# Side-chain swaps in a minibinder against phosphoglycerate mutase

The target is a bacterial 2,3-diphosphoglycerate-dependent phosphoglycerate mutase.

Target sequence: MGRLVLIRHGESEGNRDRVFTHTPEVPLTEAGRAQVRRAAEWIAARYRPLGIVSSPFLRARQTATVLAEWLALAVRVEEDLREQSYGELAGQPYAALRDASDYDPERYWLWRPPGGETLVEVAARAGPALDRVAAGARGNDDVVVSHGGVMMALWWHVTGEWRMGRVARNAGLVVVEHEAGGYRGATFIEDV

Starting binder sequence: GKKEKIKATKKKLDEGKATFDELNNAAALYMENEEELKKDPEIVKAHEAIYKAYLLLIVQNMAN

Modelled complex:
Amino acid sequence: MGRLVLIRHGESEGNRDRVFTHTPEVPLTEAGRAQVRRAAEWIAARYRPLGIVSSPFLRARQTATVLAEWLALAVRVEEDLREQSYGELAGQPYAALRDASDYDPERYWLWRPPGGETLVEVAARAGPALDRVAAGARGNDDVVVSHGGVMMALWWHVTGEWRMGRVARNAGLVVVEHEAGGYRGATFIEDV
Amino acid sequence: GKKEKIKATKKKLDEGKATFDELNNAAALYMENEEELKKDPEIVKAHEAIYKAYLLLIVQNMAN
């Protein structure tokens, strides 16, 4: 039985400034890098991952680089782990959500930013990407670097549940257990 | 215990002092222990308020 250690990238400038990111090139903050170093220590103490798979976005690749330095692992990119597209909200403050008249918080996974993606659509691409990572791990552990929205979509992909009450912090972890035939479950890690 | 954590979070929410992390953790605690906790109407009502607040904040806390 292998484990996929899912990690949300460290704090980025978008998180710090409370803005939906405009481009894939928004970098980590220094606080974000520190968060990732702590997560790397936590992972190294508990798991023996053989590789790191990352979203293509800069904040994820920078997270993967910090992890790779600590864990002595190679990084590869999986395009389908890229974050939810926010469409016309890209570059807007998070506060702009208050003006979105069609947002239903009880079904947040169905909300579509104008010109963007729903989390259901994210799951449709990120879920199969996780399946490929699991298959390629061949029963070993791997680290998977992605984003807040992607990790919610992957939680649903593994568990079948959108209404889970857990959102990973920046550099926060979800550990997924997998075997031939599928996933055994997912565990949210509260303190890193 | 579990009920005390949920009540404490509800109190913080009523005072406008609950952080998203506190809402996140209290909601999960209820959902992980729902069979036991659903028997206590005060806890059910506290959870409903906590979960509603959590949902209003979820997108901006998972964003990016």
């Amino acid at each position: 039985m292998g484990r996929l250690v899912l990690i949300r990238h460290g704090e980025s400038e978008g998180n710090r400034d409370r803005v939906f990111t405009h481009t894939p090139e928004v970098p980590l903050t220094e606080a974000g890098r520190a968060q990732v170093r702590r997560a790397a220590e936590w992972i190294a103490a508990r798991y023996r991952p053989l590789g790191i798979v990352s979203s293509p976005f800069l904040r994820a690749r920078q997270t993967a680089t910090v992890l790779a330095e600590w864990l002595a692992l190679a990084v590869r990119v999986e395009e389908d782990l890229r974050e939810q597209s926010y469409g016309e909200l890209a570059g807007q403050p998070y506060a702009a959500l208050r003006d979105a008249s069609d947002y239903d918080p009880e079904r947040y996974w169905l909300w579509r930013p104008p010109g963007g993606e729903t989390l259901v659509e994210v799951a449709a691409r990120a879920g199969p990407a996780l399946d490929r990572v699991a298959a390629g791990a061949r029963g070993n552990d791997d680290v998977v670097v992605s984003h807040g929205g992607v990790m919610m979509a992957l939680w649903w992909h593994v568990t079948g549940e959108w209404r889970m009450g857990r959102v990973a912090r920046n550099a926060g972890l979800v550990v997924v257990e997998h075997e031939a035939g599928g996933y055994r479950g997912a565990t949210f890690i509260e303190d890193v | 215990g579990k009920k005390e954590k949920i009540k404490a979070t509800k109190k913080k929410l009523d005072e406008g002092k609950a952080t998203f992390d506190e809402l996140n953790n209290a909601a999960a605690l209820y959902m992980e222990n729902e069979e036991e906790l659903k028997k206590d109407p005060e806890i059910v009502k506290a959870h409903e308020a906590i979960y509603k607040a959590y949902l209003l904040l979820i997108v901006q806390n998972m964003a990016n």

Every structure here is a computer model, and every statement about binding is a prediction drawn from the modeled interface, not a measurement.

## Alanine 28 to serine, tyrosine 54 to lysine, glutamine 60 to arginine, asparagine 64 to serine

With these four binder swaps, predicted binding is greatly reduced from that of the starting design, which remains the reference. The variant has no reliable docked position. In the reference, Ala28 and Tyr54 rest against the target's Gly165, Gln60 hydrogen-bonds to its Arg18, and the terminal Asn64 sits in a web of hydrogen bonds. The loss cannot be assigned to any one swap.

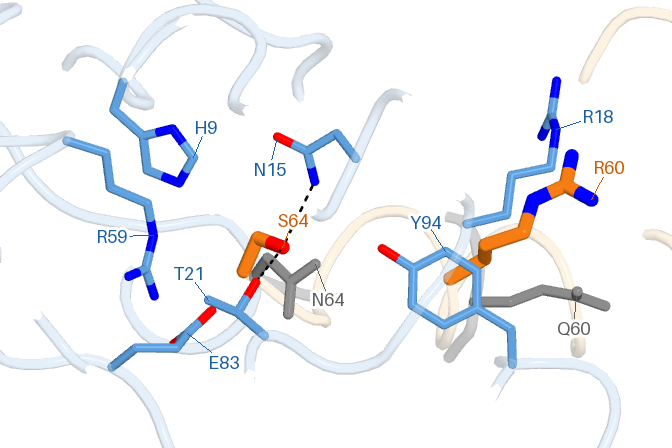
Asparagine 64 to serine and glutamine 60 to arginine near the target's His9, Arg18, Thr21 and Tyr94, with old side chains gray, new ones orange and target residues blue. Each close-up shows one of several predicted models, with close polar atoms joined by dashes; a bond that most other predictions lack is treated as absent in the text.

## Leucine 55 to valine

This variant is predicted to bind worse, and the reference stands. Leu55, in the binder's third helix, lies against the target's Pro105, Glu106 and Tyr108, and its backbone hydrogen-bonds to Tyr103. Valine loses the Glu106 contact and that bond, perhaps because it is too short. Farther off, binder Glu32 loses its salt bridge to target Arg166.

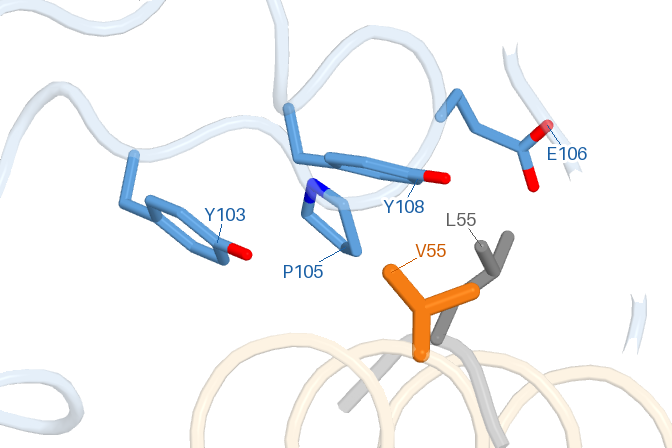
Leucine 55 to valine beside the target's Tyr103, Pro105, Glu106 and Tyr108.

## Leucine 55 to phenylalanine

Predicted affinity decreases, so leucine stays. The ring touches the target's Tyr103 and Trp111 but gives up the same interactions as valine. In the binder's second helix, Phe20 and Asn24 both lose hold of target Val167, suggesting that a poor fit at position 55 shifts the whole binder.

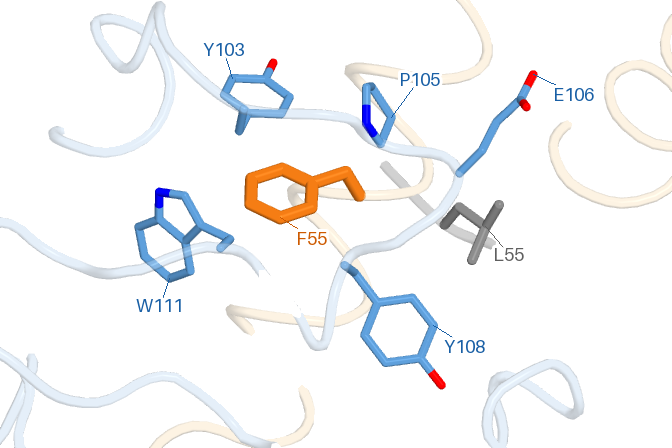
Leucine 55 to phenylalanine among the target's Tyr103, Pro105, Tyr108 and Trp111.

## Valine 59 to leucine

Predicted binding is essentially unchanged, and the swap is not kept. Near the end of the third helix, leucine retains valine's contacts with the target's Leu97, Tyr103 and Trp111 but leaves the target's Phe20. This hydrophobic patch appears to accept either shape.

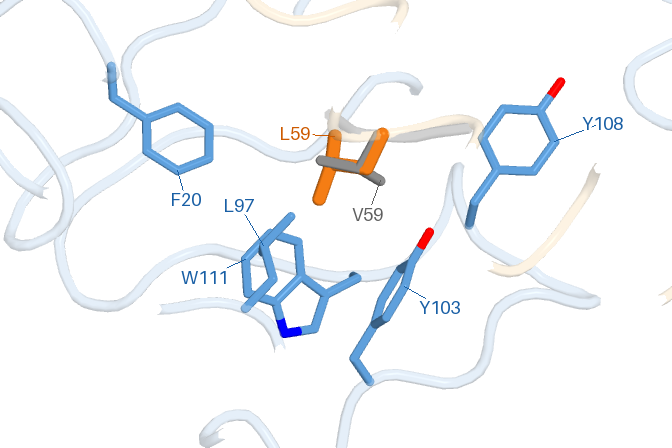
Valine 59 to leucine with the target's Phe20, Leu97, Tyr103 and Trp111.

## Phenylalanine 20 to tyrosine

The variant is predicted to bind far worse and is set aside. The binder's Phe20 leans on target Val167, whereas the tyrosine version cannot be placed with confidence. The added hydroxyl may crowd this nonpolar contact or lack a hydrogen-bond partner.

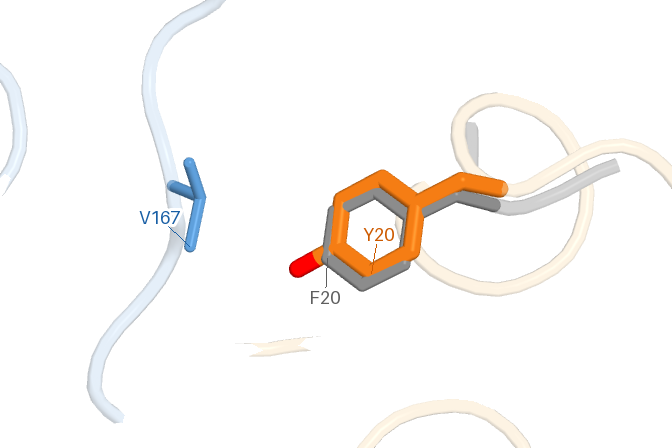
The binder's phenylalanine 20 to tyrosine, next to target Val167.

## Tyrosine 51 to phenylalanine

Predicted affinity decreases sharply, leaving the reference in place. Tyr51, in the third helix, hydrogen-bonds to the backbone of target Arg163. Phenylalanine lacks the hydroxyl for this bond, and the model finds no convincing complex, so the bond probably helps position the helix.

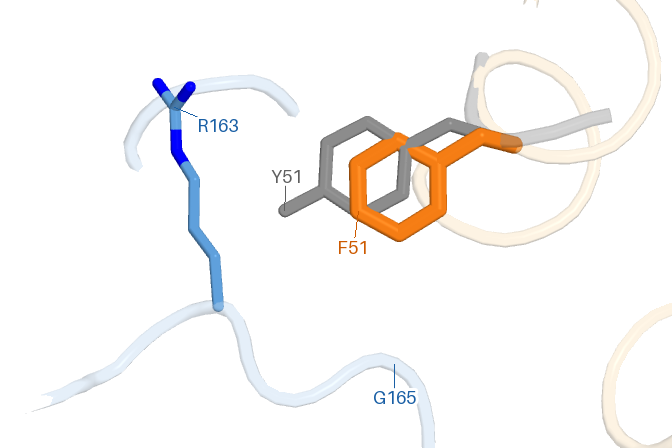
Tyrosine 51 to phenylalanine near the target's Arg163 and Gly165.

## Phenylalanine 20 to leucine

This swap is inferior by the modeled score and is dropped. Leucine only grazes target Val167. Binder Asn24 loses its bond to the Val167 backbone, and binder Ala28 and Glu32 part from target Arg166. New contacts form elsewhere, but the second helix seems to sit best with a plain aromatic ring here.

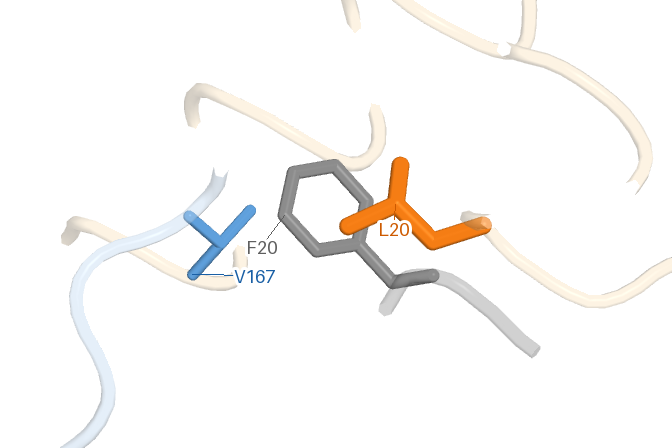
The binder's phenylalanine 20 to leucine, facing target Val167.

## Leucine 55 to tyrosine

Predicted binding is severely reduced, and the reference again holds. With no trustworthy arrangement, there are no new contacts to inspect. Alongside valine and phenylalanine, this result suggests that the surface around target Pro105 and Tyr108 suits leucine's length and shape, and tolerates a large ring with a polar tip least.

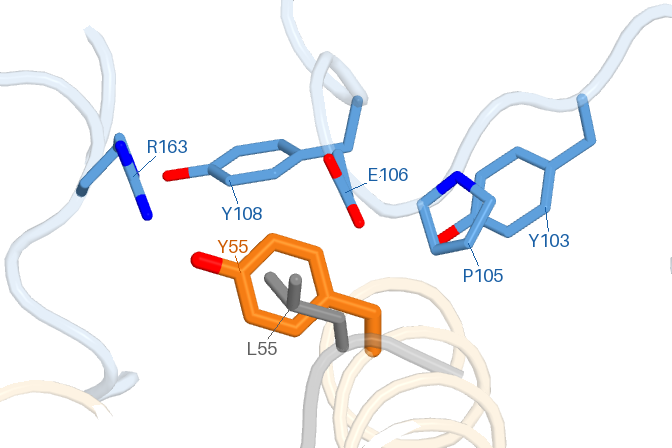
Leucine 55 to tyrosine with the target's Tyr103, Pro105, Glu106 and Tyr108.

## Methionine 62 to arginine

The variant is predicted to bind better and becomes the reference. Met62, in the binder's tail, lies against the target's Leu119, Gly148 and Met152. Arginine preserves this packing, also touches Val167 and adds a hydrogen bond to Gln84, although a backbone bond to Gly149 is lost. Its long stem probably substitutes for methionine while its tip finds a polar partner.

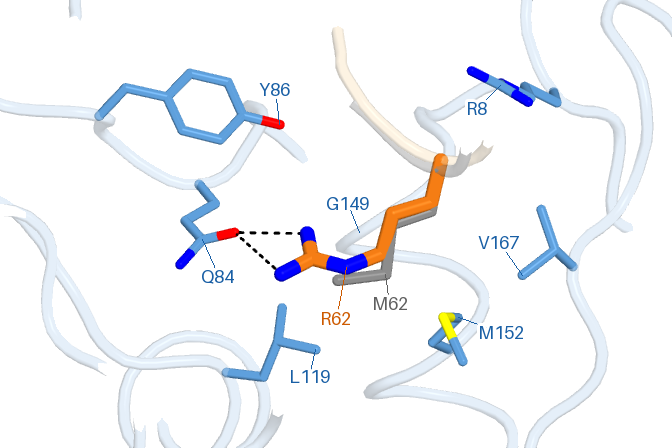
Methionine 62 to arginine among the target's Gln84, Leu119, Met152 and Val167.

## Glutamate 32 to glutamine, glutamate 34 to arginine, tyrosine 54 to lysine, arginine 62 to lysine

Together these swaps are far inferior by the modeled score, and none is kept. No dependable complex emerges. They remove the charge that pairs Glu32 with target Arg166, put a positive charge near target Arg163, replace Tyr54's ring against target Val167 and shorten the side chain reaching target Gln84. Charge repulsion is plausible, but no swap is tested alone.

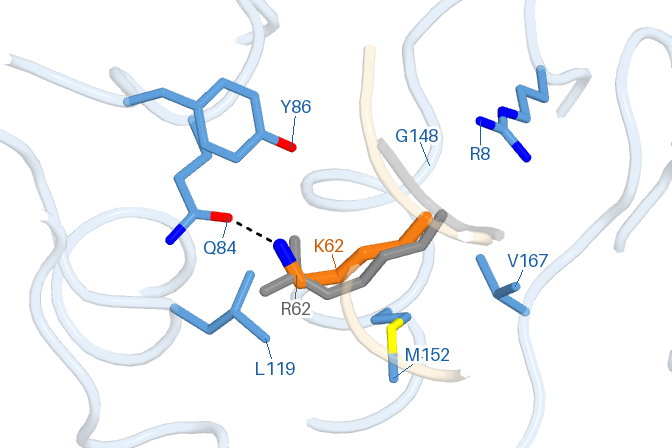
Arginine 62 to lysine near the target's Gln84, Leu119, Met152 and Val167.

## Asparagine 64 to tyrosine

Predicted affinity decreases steeply, so asparagine remains. Its backbone hydrogen-bonds to target residues including His9, Glu83, Tyr86 and His147, while its side chain bonds to Val19, Thr21 and Tyr94. The variant's placement is uncertain; a bulky ring probably cannot fit this closely surrounded polar site.

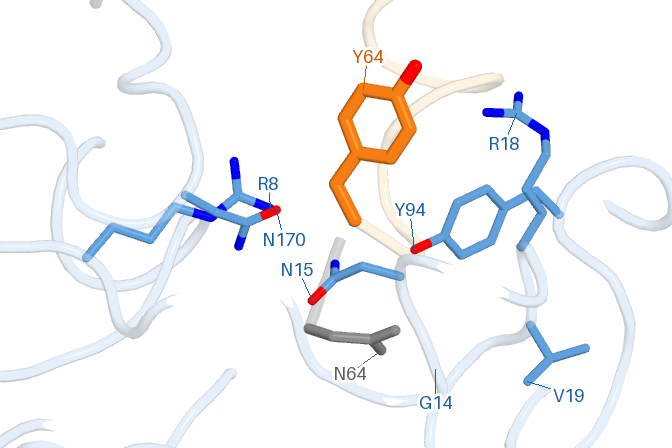
Asparagine 64 to tyrosine, with the variant overlaid on the reference's position near the target's Arg8, Asn15, Val19 and Tyr94.

## Valine 59 to proline

Predicted binding is improved, making this variant the reference. Proline still touches the target's Leu97 and Tyr103 and, like leucine, leaves the target's Phe20. Binder Arg62 gains a backbone bond to target Gly149, and binder Tyr54 bonds to the target's Val167 backbone. The local packing does not explain the gain; proline's rigidity may help direct the tail as the helix ends.

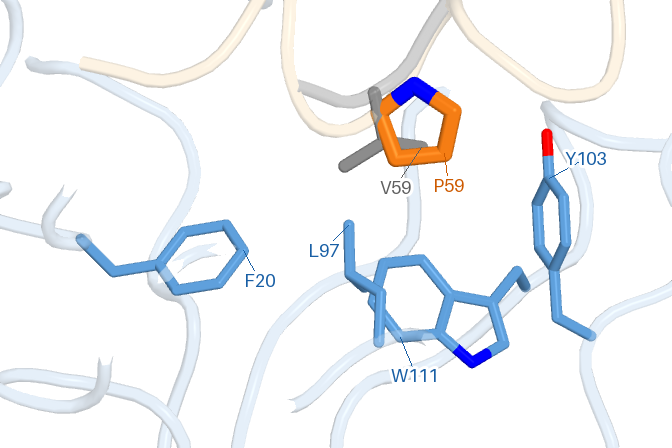
Valine 59 to proline beside the target's Phe20, Leu97, Tyr103 and Trp111.

## Methionine 31 to leucine

Predicted affinity is about level with the reference, which keeps methionine. From the second helix, both side chains lie against the target's Arg163 and Met164. Either medium-sized nonpolar residue appears sufficient.

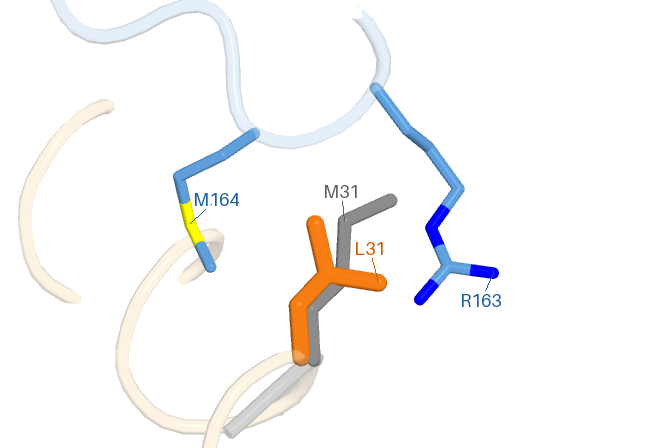
Methionine 31 to leucine against the target's Arg163 and Met164.

## Asparagine 61 to phenylalanine

This variant is predicted to bind worse and is not carried forward. Either residue hydrogen-bonds to target Arg8 through its backbone, and the ring adds no packing. Binder Arg62 loses its bond to target Gly149, while binder Gln60 gains one to target Arg18. These small shifts give no clear explanation.

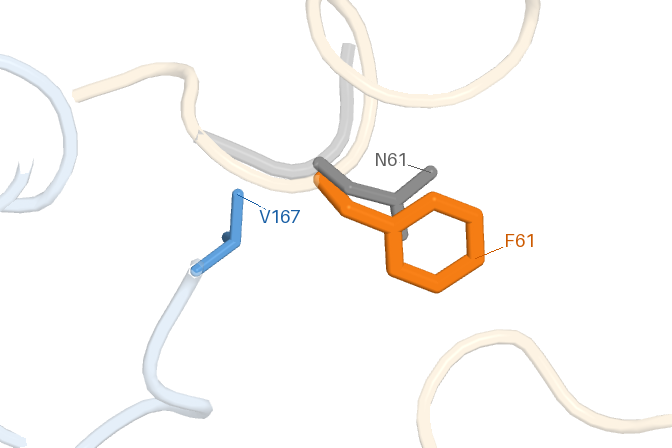
Asparagine 61 to phenylalanine near target Val167.

## Asparagine 24 to glutamine, isoleucine 58 to methionine, asparagine 61 to histidine, alanine 63 to phenylalanine

The combination is superior by the modeled score and becomes the reference. Phe63 retains alanine's contacts with the target's Phe20 and Tyr94 and extends to Tyr86, Leu97 and Trp111. Gln24 keeps its hydrogen bonds to target Arg166 and Val167 and now also packs against Arg166. Met58 stays on target Tyr108 and Met152 but leaves Val167, and His61 preserves the backbone bond to target Arg8.

Some interactions disappear, including binder Leu55's bond to target Tyr103, which is therefore unlikely to be essential. Filling the aromatic pocket at position 63 is an appealing explanation, but the gain belongs to the four swaps as a group.

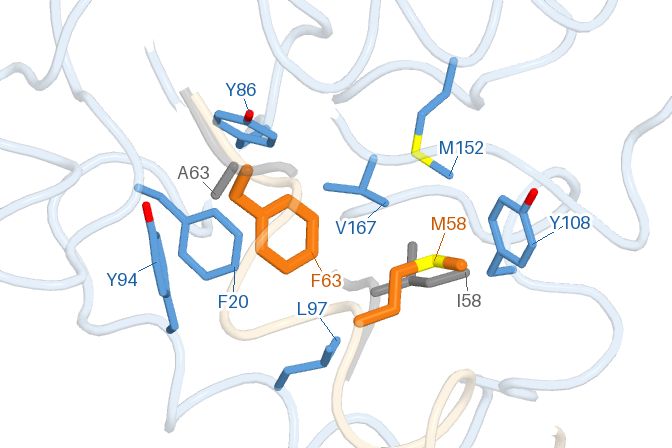
Alanine 63 to phenylalanine and isoleucine 58 to methionine among the target's Phe20, Tyr86, Tyr94, Leu97, Tyr108 and Met152.

## Asparagine 64 to arginine

The variant is predicted to bind much worse, so the reference is retained. Arg64 makes only backbone bonds, to the target's Arg8 and Asn15, forfeiting asparagine's links to Val19, Thr21, Glu83, Tyr86, Tyr94 and Gly148. Binder Phe63 also loses touch with target Arg8 and Leu97. Like tyrosine, arginine is probably too large, and nearby target arginines may repel it.

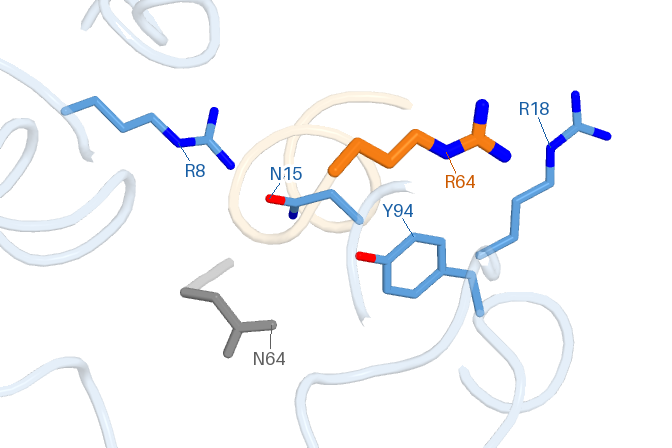
Asparagine 64 to arginine, with the reference binder overlaid on the variant's position near the target's Arg8, Asn15, Arg18 and Tyr94.

## The resulting design

The best design carries Gln24, Met58, Pro59, His61, Arg62 and Phe63. Its interface is modeled with confidence, and it is predicted to bind far better than the starting design.

Final binder sequence: GKKEKIKATKKKLDEGKATFDELQNAAALYMENEEELKKDPEIVKAHEAIYKAYLLLMPQHRFN

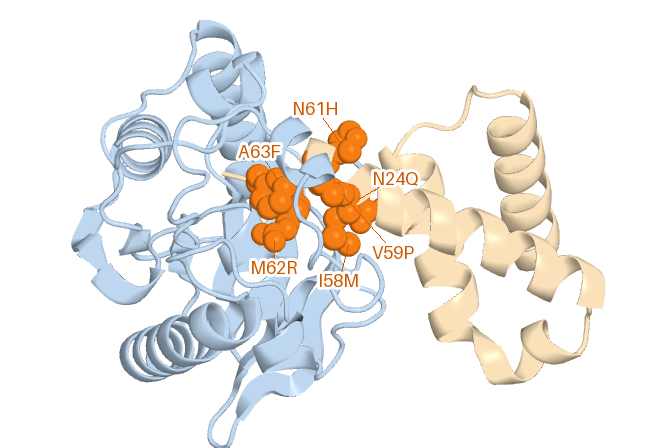
The whole complex, with the target pale blue, the binder pale orange and side chains that differ from the start as orange spheres.

## What this target wants from a binder

The predictions favor a closely fitted tail. Binder position 64 prefers asparagine, whose compact amide hydrogen-bonds around target Thr21 and Tyr94. Position 62 suits arginine, with a stem to lie on target Leu119 and Met152 and a tip to reach Gln84. Proline at 59 is favored over valine, which leucine merely matches. Phenylalanine at 63 fills an aromatic pocket, though it is supported only in combination with Gln24, Met58 and His61.

Along the helices, the predictions favor Phe20 against target Val167, Tyr51 with its hydroxyl on the target's Arg163 backbone, and Leu55 against target Pro105 and Tyr108. Position 31 accepts methionine or leucine.

They disfavor tyrosine or arginine at 64, phenylalanine at 61, tyrosine or leucine at 20, loss of the hydroxyl at 51, and valine or an aromatic ring at 55. Added positive charge facing the target's Arg163 and Arg166 also calls for caution, although that evidence comes only from grouped swaps.